# A minibinder against L-threonylcarbamoyladenylate synthase

The binder covers a short helix and its neighboring loops on L-threonylcarbamoyladenylate synthase from Actinomycetota, a surface where nonpolar side chains lie among charged ones. All structures and binding effects here are computed rather than measured, and may be mistaken.

Target sequence: MATIDLNSGSLSEHLAKATAALKDGYVIVAPLENSYALVADAFFHDAVRALHVLRGDELGISAQVMIGSSAAVDGIAREISEPVRKLINSFWPGQLSINLKPQRGLNWDLGDGQQLDSFSVRVPSADFILQLAKMHGPLAVASAAPAGNSPITDPFDLTFTELEVAAIFSVGSITQGPATTVVSGDSEPARIVRVGAISAEQITAIAPDISAP

Starting binder: MRYYYSREEVYEYARSYVLYVLKRLLKAIKKEAGSGSSNAERYLKSFEKVFNRLVSFVSRNYEVRRR

Co-folded model of the target and the binder:
């Protein structure tokens, strides 16, 4: 297993390695905006399970989903309200996570056994994972830190072995920053669940009908 | 609010992870087979870490479900 330096070499070669690993049902490590994450193909049931075991998650914890474009959201989510669509149009790609109802007939299990009628999704702004999601399709994502621990920003703290992950993609140390803002779009009225990188004022300026937390 | 999961569901997750690790091990062995190099200590250390994660996962989730 190799640690791959995204600051050198060809982006297209890095993406080819990442998507090949995902297609084979393996977990990789990749940088997000503010921390390192475990990444699997959202539709590869055993890879998503491995992601949760690697984190030490309790059963029932759901991974987030990342997609490569706002247009892809209708393939995986249903009943998206107009206020939520305004947020999607304004803040994706970016640090806005939205809880949505999964589309009918999806053949995935993000960790909840499909018992929840809800999942969290965004189009990320971190370049590598954005391009990977565009190329590969929907990604299941969770912090690379053990469950309950602070996010990992220093790649030397990524201690995964080659039996655990297929590759570690590194940009070096990541500057600490705010968590994503979370909006609940899986029930009406939509509401702000957590204020993070995007302020409540920015949300309400775009979609005044969305309730503050 | 926690959902309690059956003992079979916990073991299903554990079985799935063992299979995942075995596939990773096979890929690593095949990659090394053409080089003639010995990496036995590295594989043992990696396997020990995987085993400890599996034991921790089963213990954590089995205790949650013991009711």
């Amino acid at each position: 297993m190799a640690t791959i330096d995204l600051n050198s070499g060809s982006l297209s070669e890095h993406l080819a390695k990442a998507t090949a690993a995902l297609k084979d049902g393996y977990v990789i490590v990749a940088p997000l905006e503010n921390s390192y994450a475990l990444v699997a193909d959202a539709f590869f049931h055993d890879a998503v399970r491995a992601l949760h075991v690697l984190r030490g998650d309790e059963l029932g914890i759901s991974a987030q989903v990342m997609i490569g474009s706002s247009a892809a959201v209708d393939g995986i989510a249903r009943e998206i309200s107009e206020p939520v669509r305004k947020l999607i149009n304004s803040f994706w790609p970016g640090q806005l996570s939205i809880n949505l109802k999964p589309q009918r007939g999806l053949n995935w299990d993000l960790g909840d056994g499909q018992q929840l009628d809800s999942f969290s999704v965004r189009v990320p702004s971190a370049d590598f994972i954005l391009q990977l999601a565009k190329m590969h399709g929907p990604l299941a994502v969770a912090s690379a830190a053990p469950a309950g621990n602070s996010p990992i920003t220093d790649p030397f703290d990524l201690t995964f072995t080659e039996l655990e992950v297929a590759a570690i993609f590194s940009v070096g140390s990541i500057t600490q920053g705010p968590a994503t803002t979370v909006v609940s779009g899986d029930s009406e009225p939509a509401r702000i669940v957590r204020v993070g990188a995007i302020s409540a004022e920015q949300i309400t300026a775009i979609a005044p009908d969305i309730s503050a937390p | 609010m926690r959902y309690y999961y059956s003992r079979e569901e916990v073991y299903e997750y554990a079985r799935s992870y063992v299979l995942y690790v075995l596939k990773r091990l096979l890929k690593a062995i095949k990659k090394e087979a053409g080089s003639g190099s010995s990496n036995a200590e590295r594989y043992l250390k990696s396997f020990e870490k995987v085993f400890n994660r599996l034991v921790s996962f089963v213990s954590r989730n089995y205790e949650v479900r013991r009711r």

The 67-residue binder meets this surface with two helices and an N-terminal loop. Each variant is built on the working design, the best so far, and compared with it.

## The target patch around Tyr26 and Leu163

R24H, Y43R, S46P and R53H on the binder: predicted binding is down. No reliable placement emerges, so the new contacts are unknown. Binder Arg24 and Ser46 originally touch target Leu163, while binder Tyr43 and Arg53 meet target Glu162 and Glu164, respectively. Proline may disturb helix 2, though its effect is not isolated. The starting design stays.

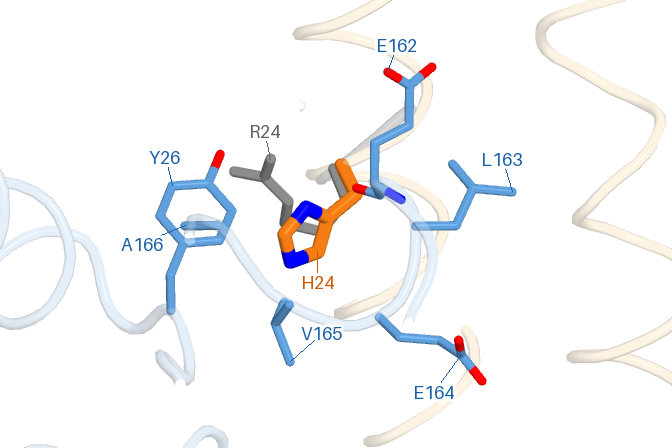
R24H near target Tyr26 and Glu162 to Ala166, with the old side chain gray, the new one orange and target residues blue. The close-ups each come from a single predicted structure, whose polar contacts are dashed; some don't hold up in repeat predictions, and the text doesn't count them.

Within the binder, Y17F and R24L increase predicted affinity. In helix 1, Phe17 keeps tyrosine's contacts with target Ala50, Val53 and Leu54. Leu24 gives up a hydrogen bond to the target Glu162 backbone but retains target Tyr26, Leu163 and Ala166, adding Glu164 and Val165. Both replacements plausibly suit these largely nonpolar patches, and the pair becomes part of the working design.

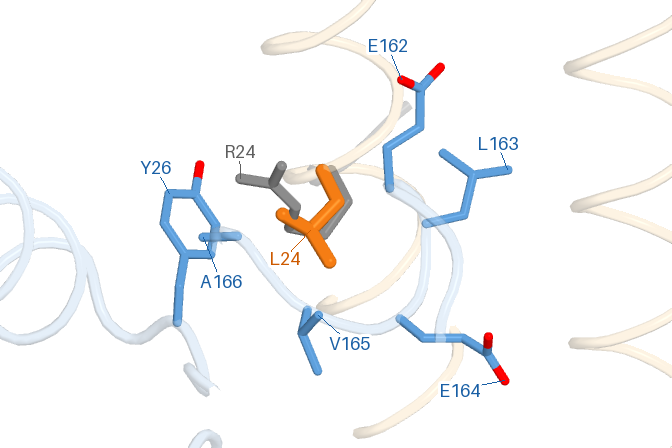
R24L beside target Tyr26, Leu163 and Ala166.

## The target helix and Leu59

For M1I, V10D, F17Y and N61L, the affinity prediction is a decline. The binder shifts, with its Tyr17 now reaching target Tyr26 and Val27. Binder Asp10 loses valine's contact with target Leu59, and binder Leu61 loses asparagine's hydrogen bonds to the target Asp57 and Leu59 backbones. Position 1 makes no lasting contact either way. None is kept.

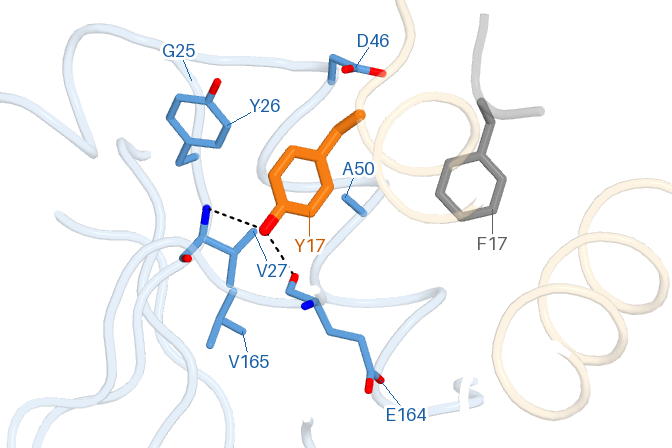
F17Y near target Tyr26, Val27, Asp46 and Glu164, with the old binder laid onto the new pose.

Against the target, the E12T, A28L, R53T and F57L variant is predicted to perform about on par with the working design. Binder Thr12 and Thr53 lose salt bridges to target Arg49 and Glu164, respectively, and binder Leu57 no longer reaches target Leu59. Binder Leu28 settles against target Glu162 and Leu163, perhaps compensating. The working design is unchanged.

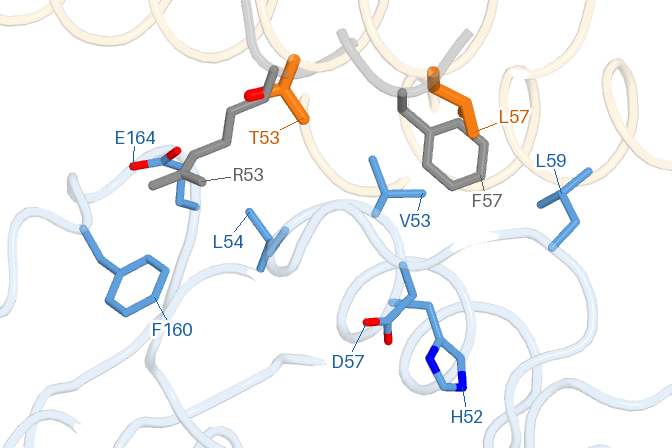
R53T and F57L near target Val53, Leu54, Leu59 and Glu164.

The Y5W, F17W, R42K and S46T variant is predicted to engage the target far less strongly. Trp5, in the binder's loop, keeps target Leu59 but loses Gly60, and binder Lys49 loses its hydrogen bond to the target Thr159 side chain. The other replacements keep their partners. These modest changes hardly explain the drop, although tryptophan's bulk may contribute. The set is dropped.

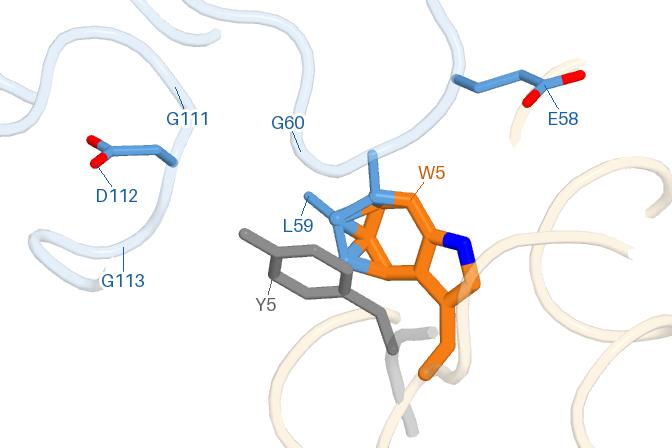
Y5W beside target Leu59, Gly60 and Asp112.

In the model, F17Y with R53Q presumably makes the binder inferior to the working design. Binder Tyr17 touches the same nonpolar residues as phenylalanine, with no hydrogen bond for its hydroxyl. In helix 2, Gln53 trades the salt bridge to target Glu164 for a hydrogen bond and leaves target Leu54 and Phe160. Either could matter, and neither is kept.

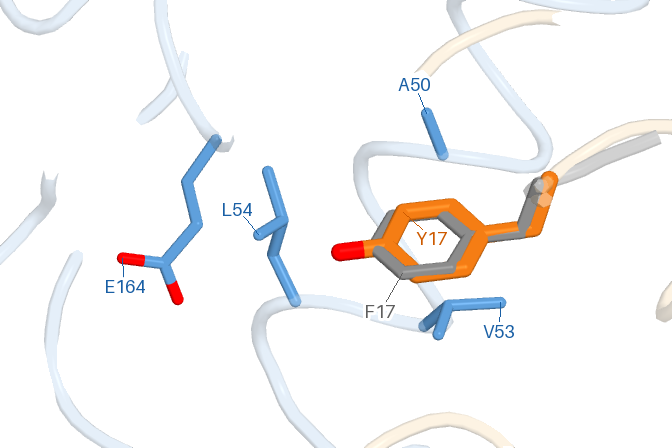
F17Y against target Ala50, Val53 and Leu54.

Y13F, F17W, L24P and A28F on the binder: predicted binding is sharply down. The model cannot place this variant dependably. All four replacements lie in helix 1, where Pro24 could bend the backbone and disrupt the contact leucine makes around target Tyr26 and Leu163. The working design stands.

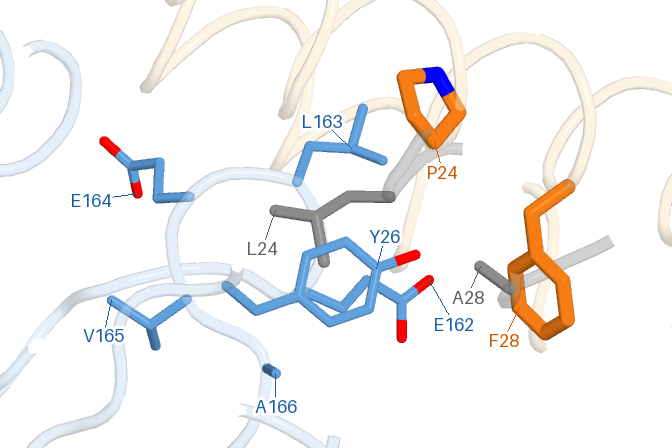
L24P and A28F near target Tyr26, Glu162 and Leu163, with the variant laid onto the earlier design's pose.

## The target loops around Asp109 and Gly56

Within the binder, E9R increases predicted affinity. Glu9, early in helix 1, only grazes target Leu59. Arginine lies along that leucine, forms a salt bridge with target Asp109 and hydrogen-bonds to the target Gly111 backbone. Its reach and positive charge apparently outweigh the nearness of target Arg49. This single replacement is carried forward.

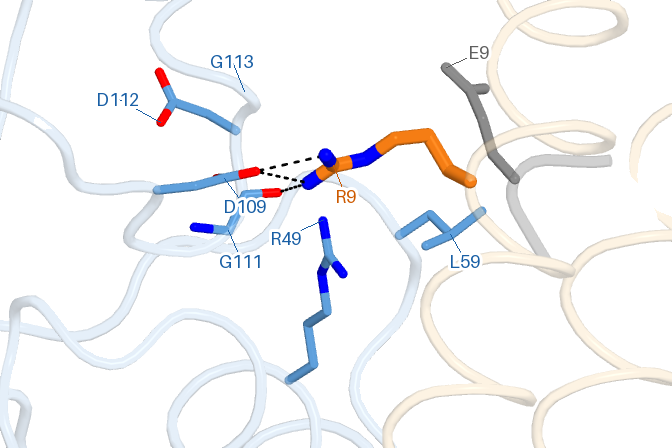
E9R among target Arg49, Leu59, Asp109 and Gly111.

For R60K, the affinity prediction shows no real departure from the working design. Late in binder helix 2, lysine turns glancing contacts into a hydrogen bond to the target Gly56 backbone and closer contact with target Glu58. Meanwhile, binder Tyr13 loses its bond to target Gly111, possibly offsetting this. Arg60 stays.

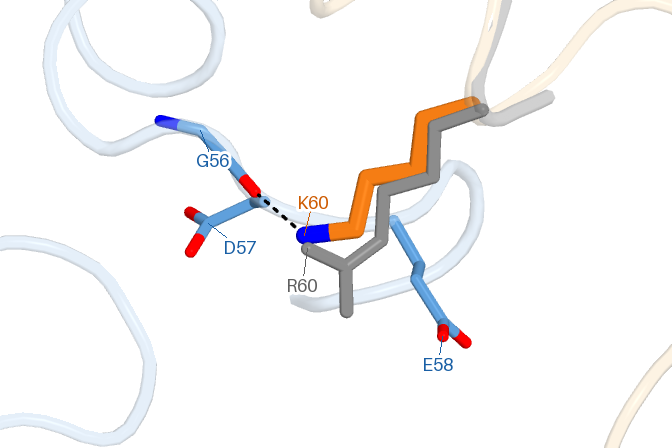
R60K beside target Gly56, Asp57 and Glu58.

## The middle of binder helix 1

Against the target, the Y20K, Y43R, R53F and N61L variant is predicted to perform far worse. It has no trustworthy docked position. Lys20 would put a charge where binder Tyr20 covers target Tyr26, Val27 and Ala50, while binder Phe53 and Leu61 cannot make the side-chain hydrogen bonds of their predecessors. All four are discarded.

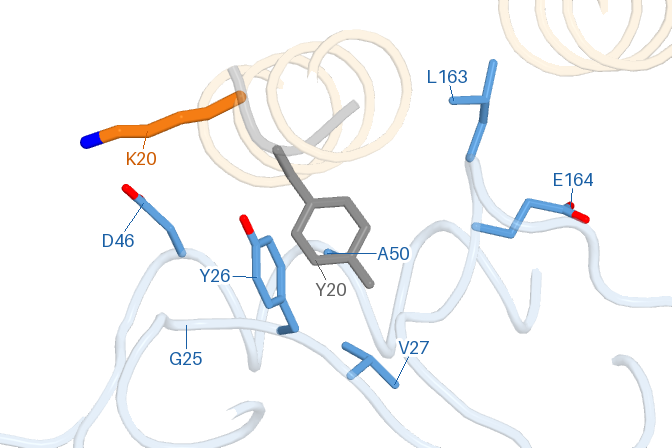
Y20K near target Tyr26, Val27, Ala50 and Glu164, with the variant laid onto the earlier design's pose.

The Y13H, Y20M, S46N and R60K variant is predicted to engage the target more strongly. Binder Met20 keeps tyrosine's contacts with target Tyr26, Val27, Ala50 and Glu164 without its hydrogen bonds, suggesting that nonpolar coverage suffices. Binder His13 retains only target Arg49 and Leu59, binder Asn46 still meets target Thr161 and Leu163, and binder Lys60 bonds to target Gly56. Binder Val21 newly reaches target Leu163. The contacts do not clearly account for the gain, but all four replacements enter the working design.

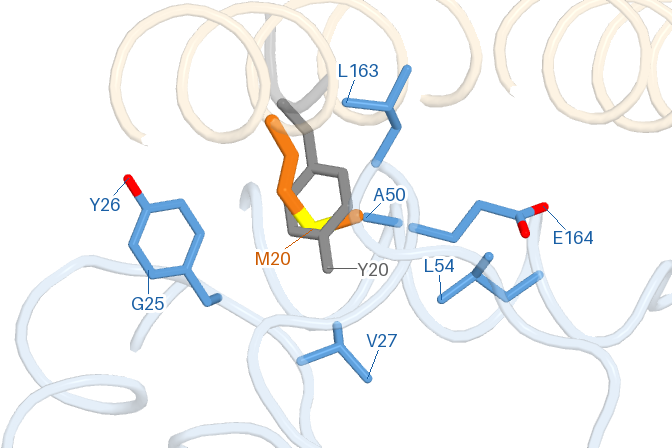
Y20M against target Tyr26, Val27, Ala50 and Glu164.

In the model, A28H presumably makes the binder inferior. Binder Ala28 scarcely reaches target Glu162, whereas histidine rests against it and hydrogen-bonds to its backbone. The added contacts do not explain the decline, so alanine stays.

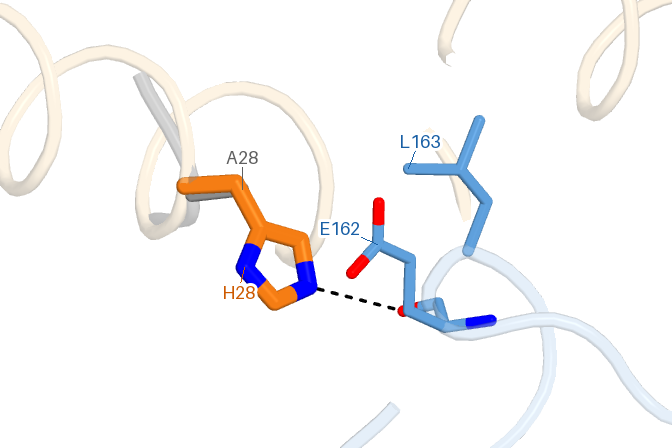
A28H beside target Glu162 and Leu163.

## The binder's N-terminal region and helix faces

M1T, R9E, V64F and R65E on the binder: predicted binding is down. Binder Glu9 gains a salt bridge to target Arg49 but faces the like charge of target Asp109 and loses the bond to target Gly111. The other replacements make little or no contact. Reversing E9R is the likeliest cause, and the set is dropped.

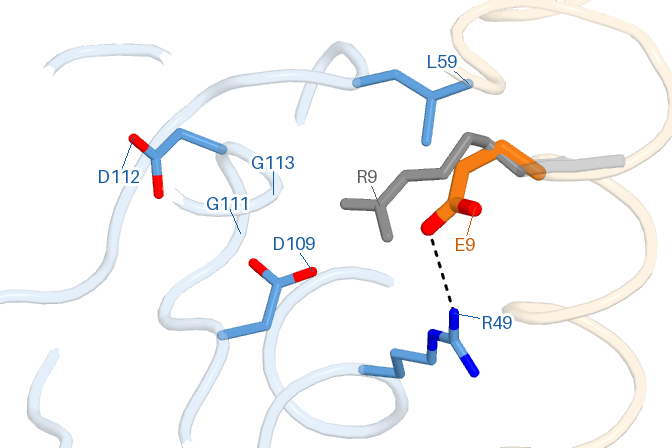
R9E between target Arg49 and Asp109, near Gly111.

Within the binder, Y5R, L24A, L25V and R53Q greatly decrease predicted affinity. Binder Arg5 abandons target Leu59, Gly60 and Asp112. Binder Ala24 keeps only target Leu163, which binder Val25 also still touches. Binder Gln53 loses the salt bridge to target Glu164, though binder Lys49 picks one up. Reduced nonpolar coverage is a plausible cause. None is kept.

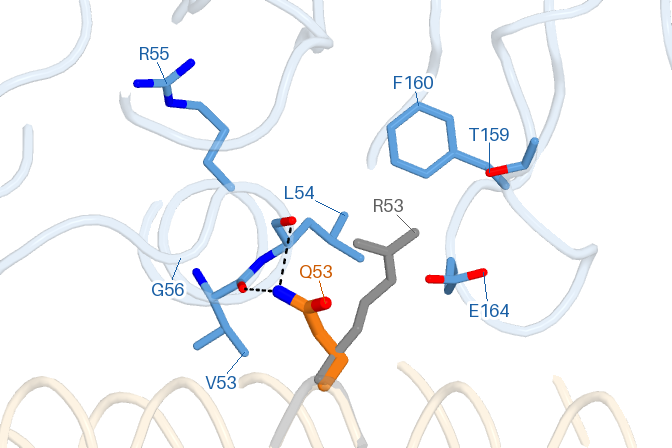
R53Q near target Val53, Leu54, Phe160 and Glu164.

For Y5I, R9G, E12A and H13Y, the affinity prediction is a decline. Binder Tyr13 regains target His52, Val53 and Gly111. However, binder Ile5 keeps only target Leu59, binder Ala12 just brushes target Arg49, and binder Gly9 loses arginine's bonds to target Asp109 and Gly111. Glycine may also loosen the helix. The working design stands.

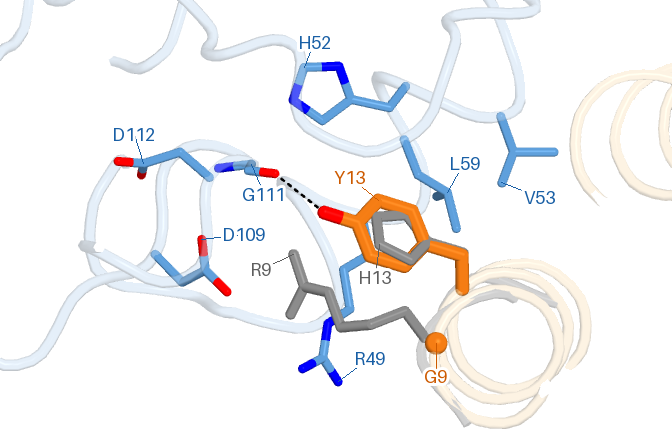
H13Y and R9G near target Arg49, Leu59, Asp109 and Gly111.

## Target Ala50 and the surrounding loops

Against the target, the F17V, R42L, N46K and K49E variant is predicted to perform far worse. Its placement is too uncertain to assign contacts. Binder Val17 offers less surface to the target helix, and binder Leu42 cannot keep the salt bridge to target Glu162. Binder Glu49 would bring a negative charge toward that acidic loop. The set is discarded.

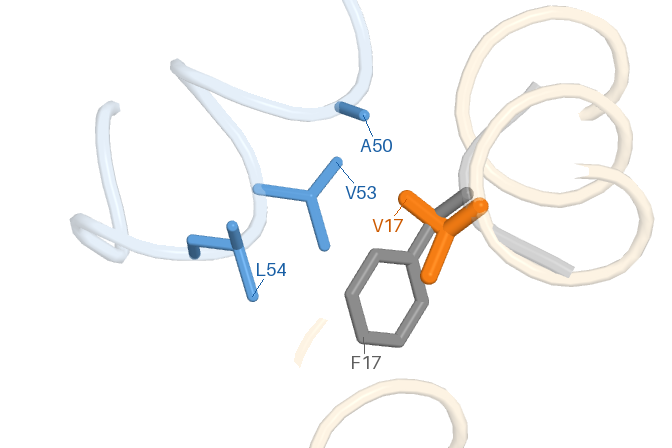
F17V near target Ala50, Val53 and Leu54.

The V10I, K23R, V50A and V64L variant is predicted to engage the target more strongly. Binder Ile10 and Leu64 turn marginal contacts into firmer ones with target Leu59 and Glu58, respectively. Binder Arg23 keeps lysine's bond to the target Asp24 backbone and adds one to target Tyr26. Binder Ala50 still touches target Glu164, and binder Tyr4 now meets target Leu59, Gly60 and Asp112. The gain may be shared, and all four replacements are kept.

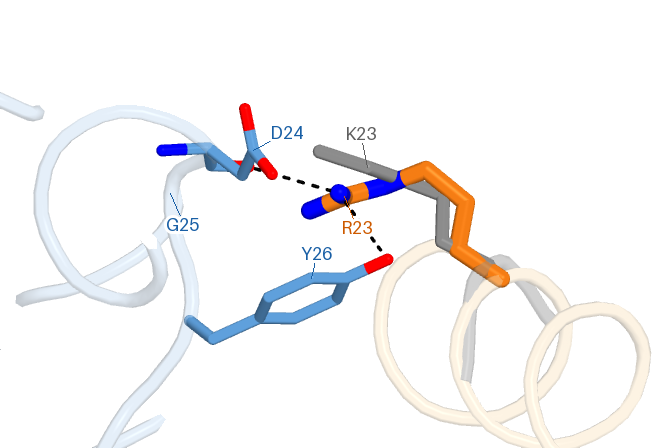
K23R beside target Asp24, Gly25 and Tyr26.

## The whole interface

This variant is the best overall, with a confidently modelled interface and far better predicted binding than the start.

Final binder: MRYYYSRERIYEHARSFVLMVLRLLLKAIKKEAGSGSSNAERYLKNFEKAFNRLVSFVSKNYELRRR

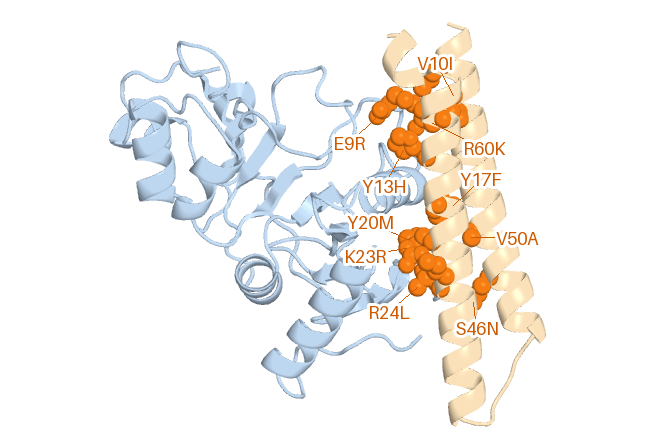
The final complex, with the target pale blue, the binder pale orange and side chains that differ from the start as orange spheres.

The predictions favor a nonpolar face on binder helix 1: Ile10 against target Leu59, Phe17 against target Ala50, Val53 and Leu54, and Met20 and Leu24 around target Tyr26 and Glu164. Binder Tyr4 and Tyr5 add aromatic cover near target Leu59. Most of these preferences come from grouped replacements and remain inferences.

Around that face, the predictions favor long, positive side chains. The clearest case is binder Arg9 reaching target Asp109 and Gly111. Binder Arg23 bonds to target Asp24 and Tyr26, and binder Arg42 and Arg53 pair with target Glu162 and Glu164, although one variant loses Arg53 without a net predicted cost.

The predictions argue against histidine at binder position 28 and, less directly, against helix prolines, glutamate or glycine at 9, charges at 10 or 20, tryptophan or valine at 17, and alanine at 24.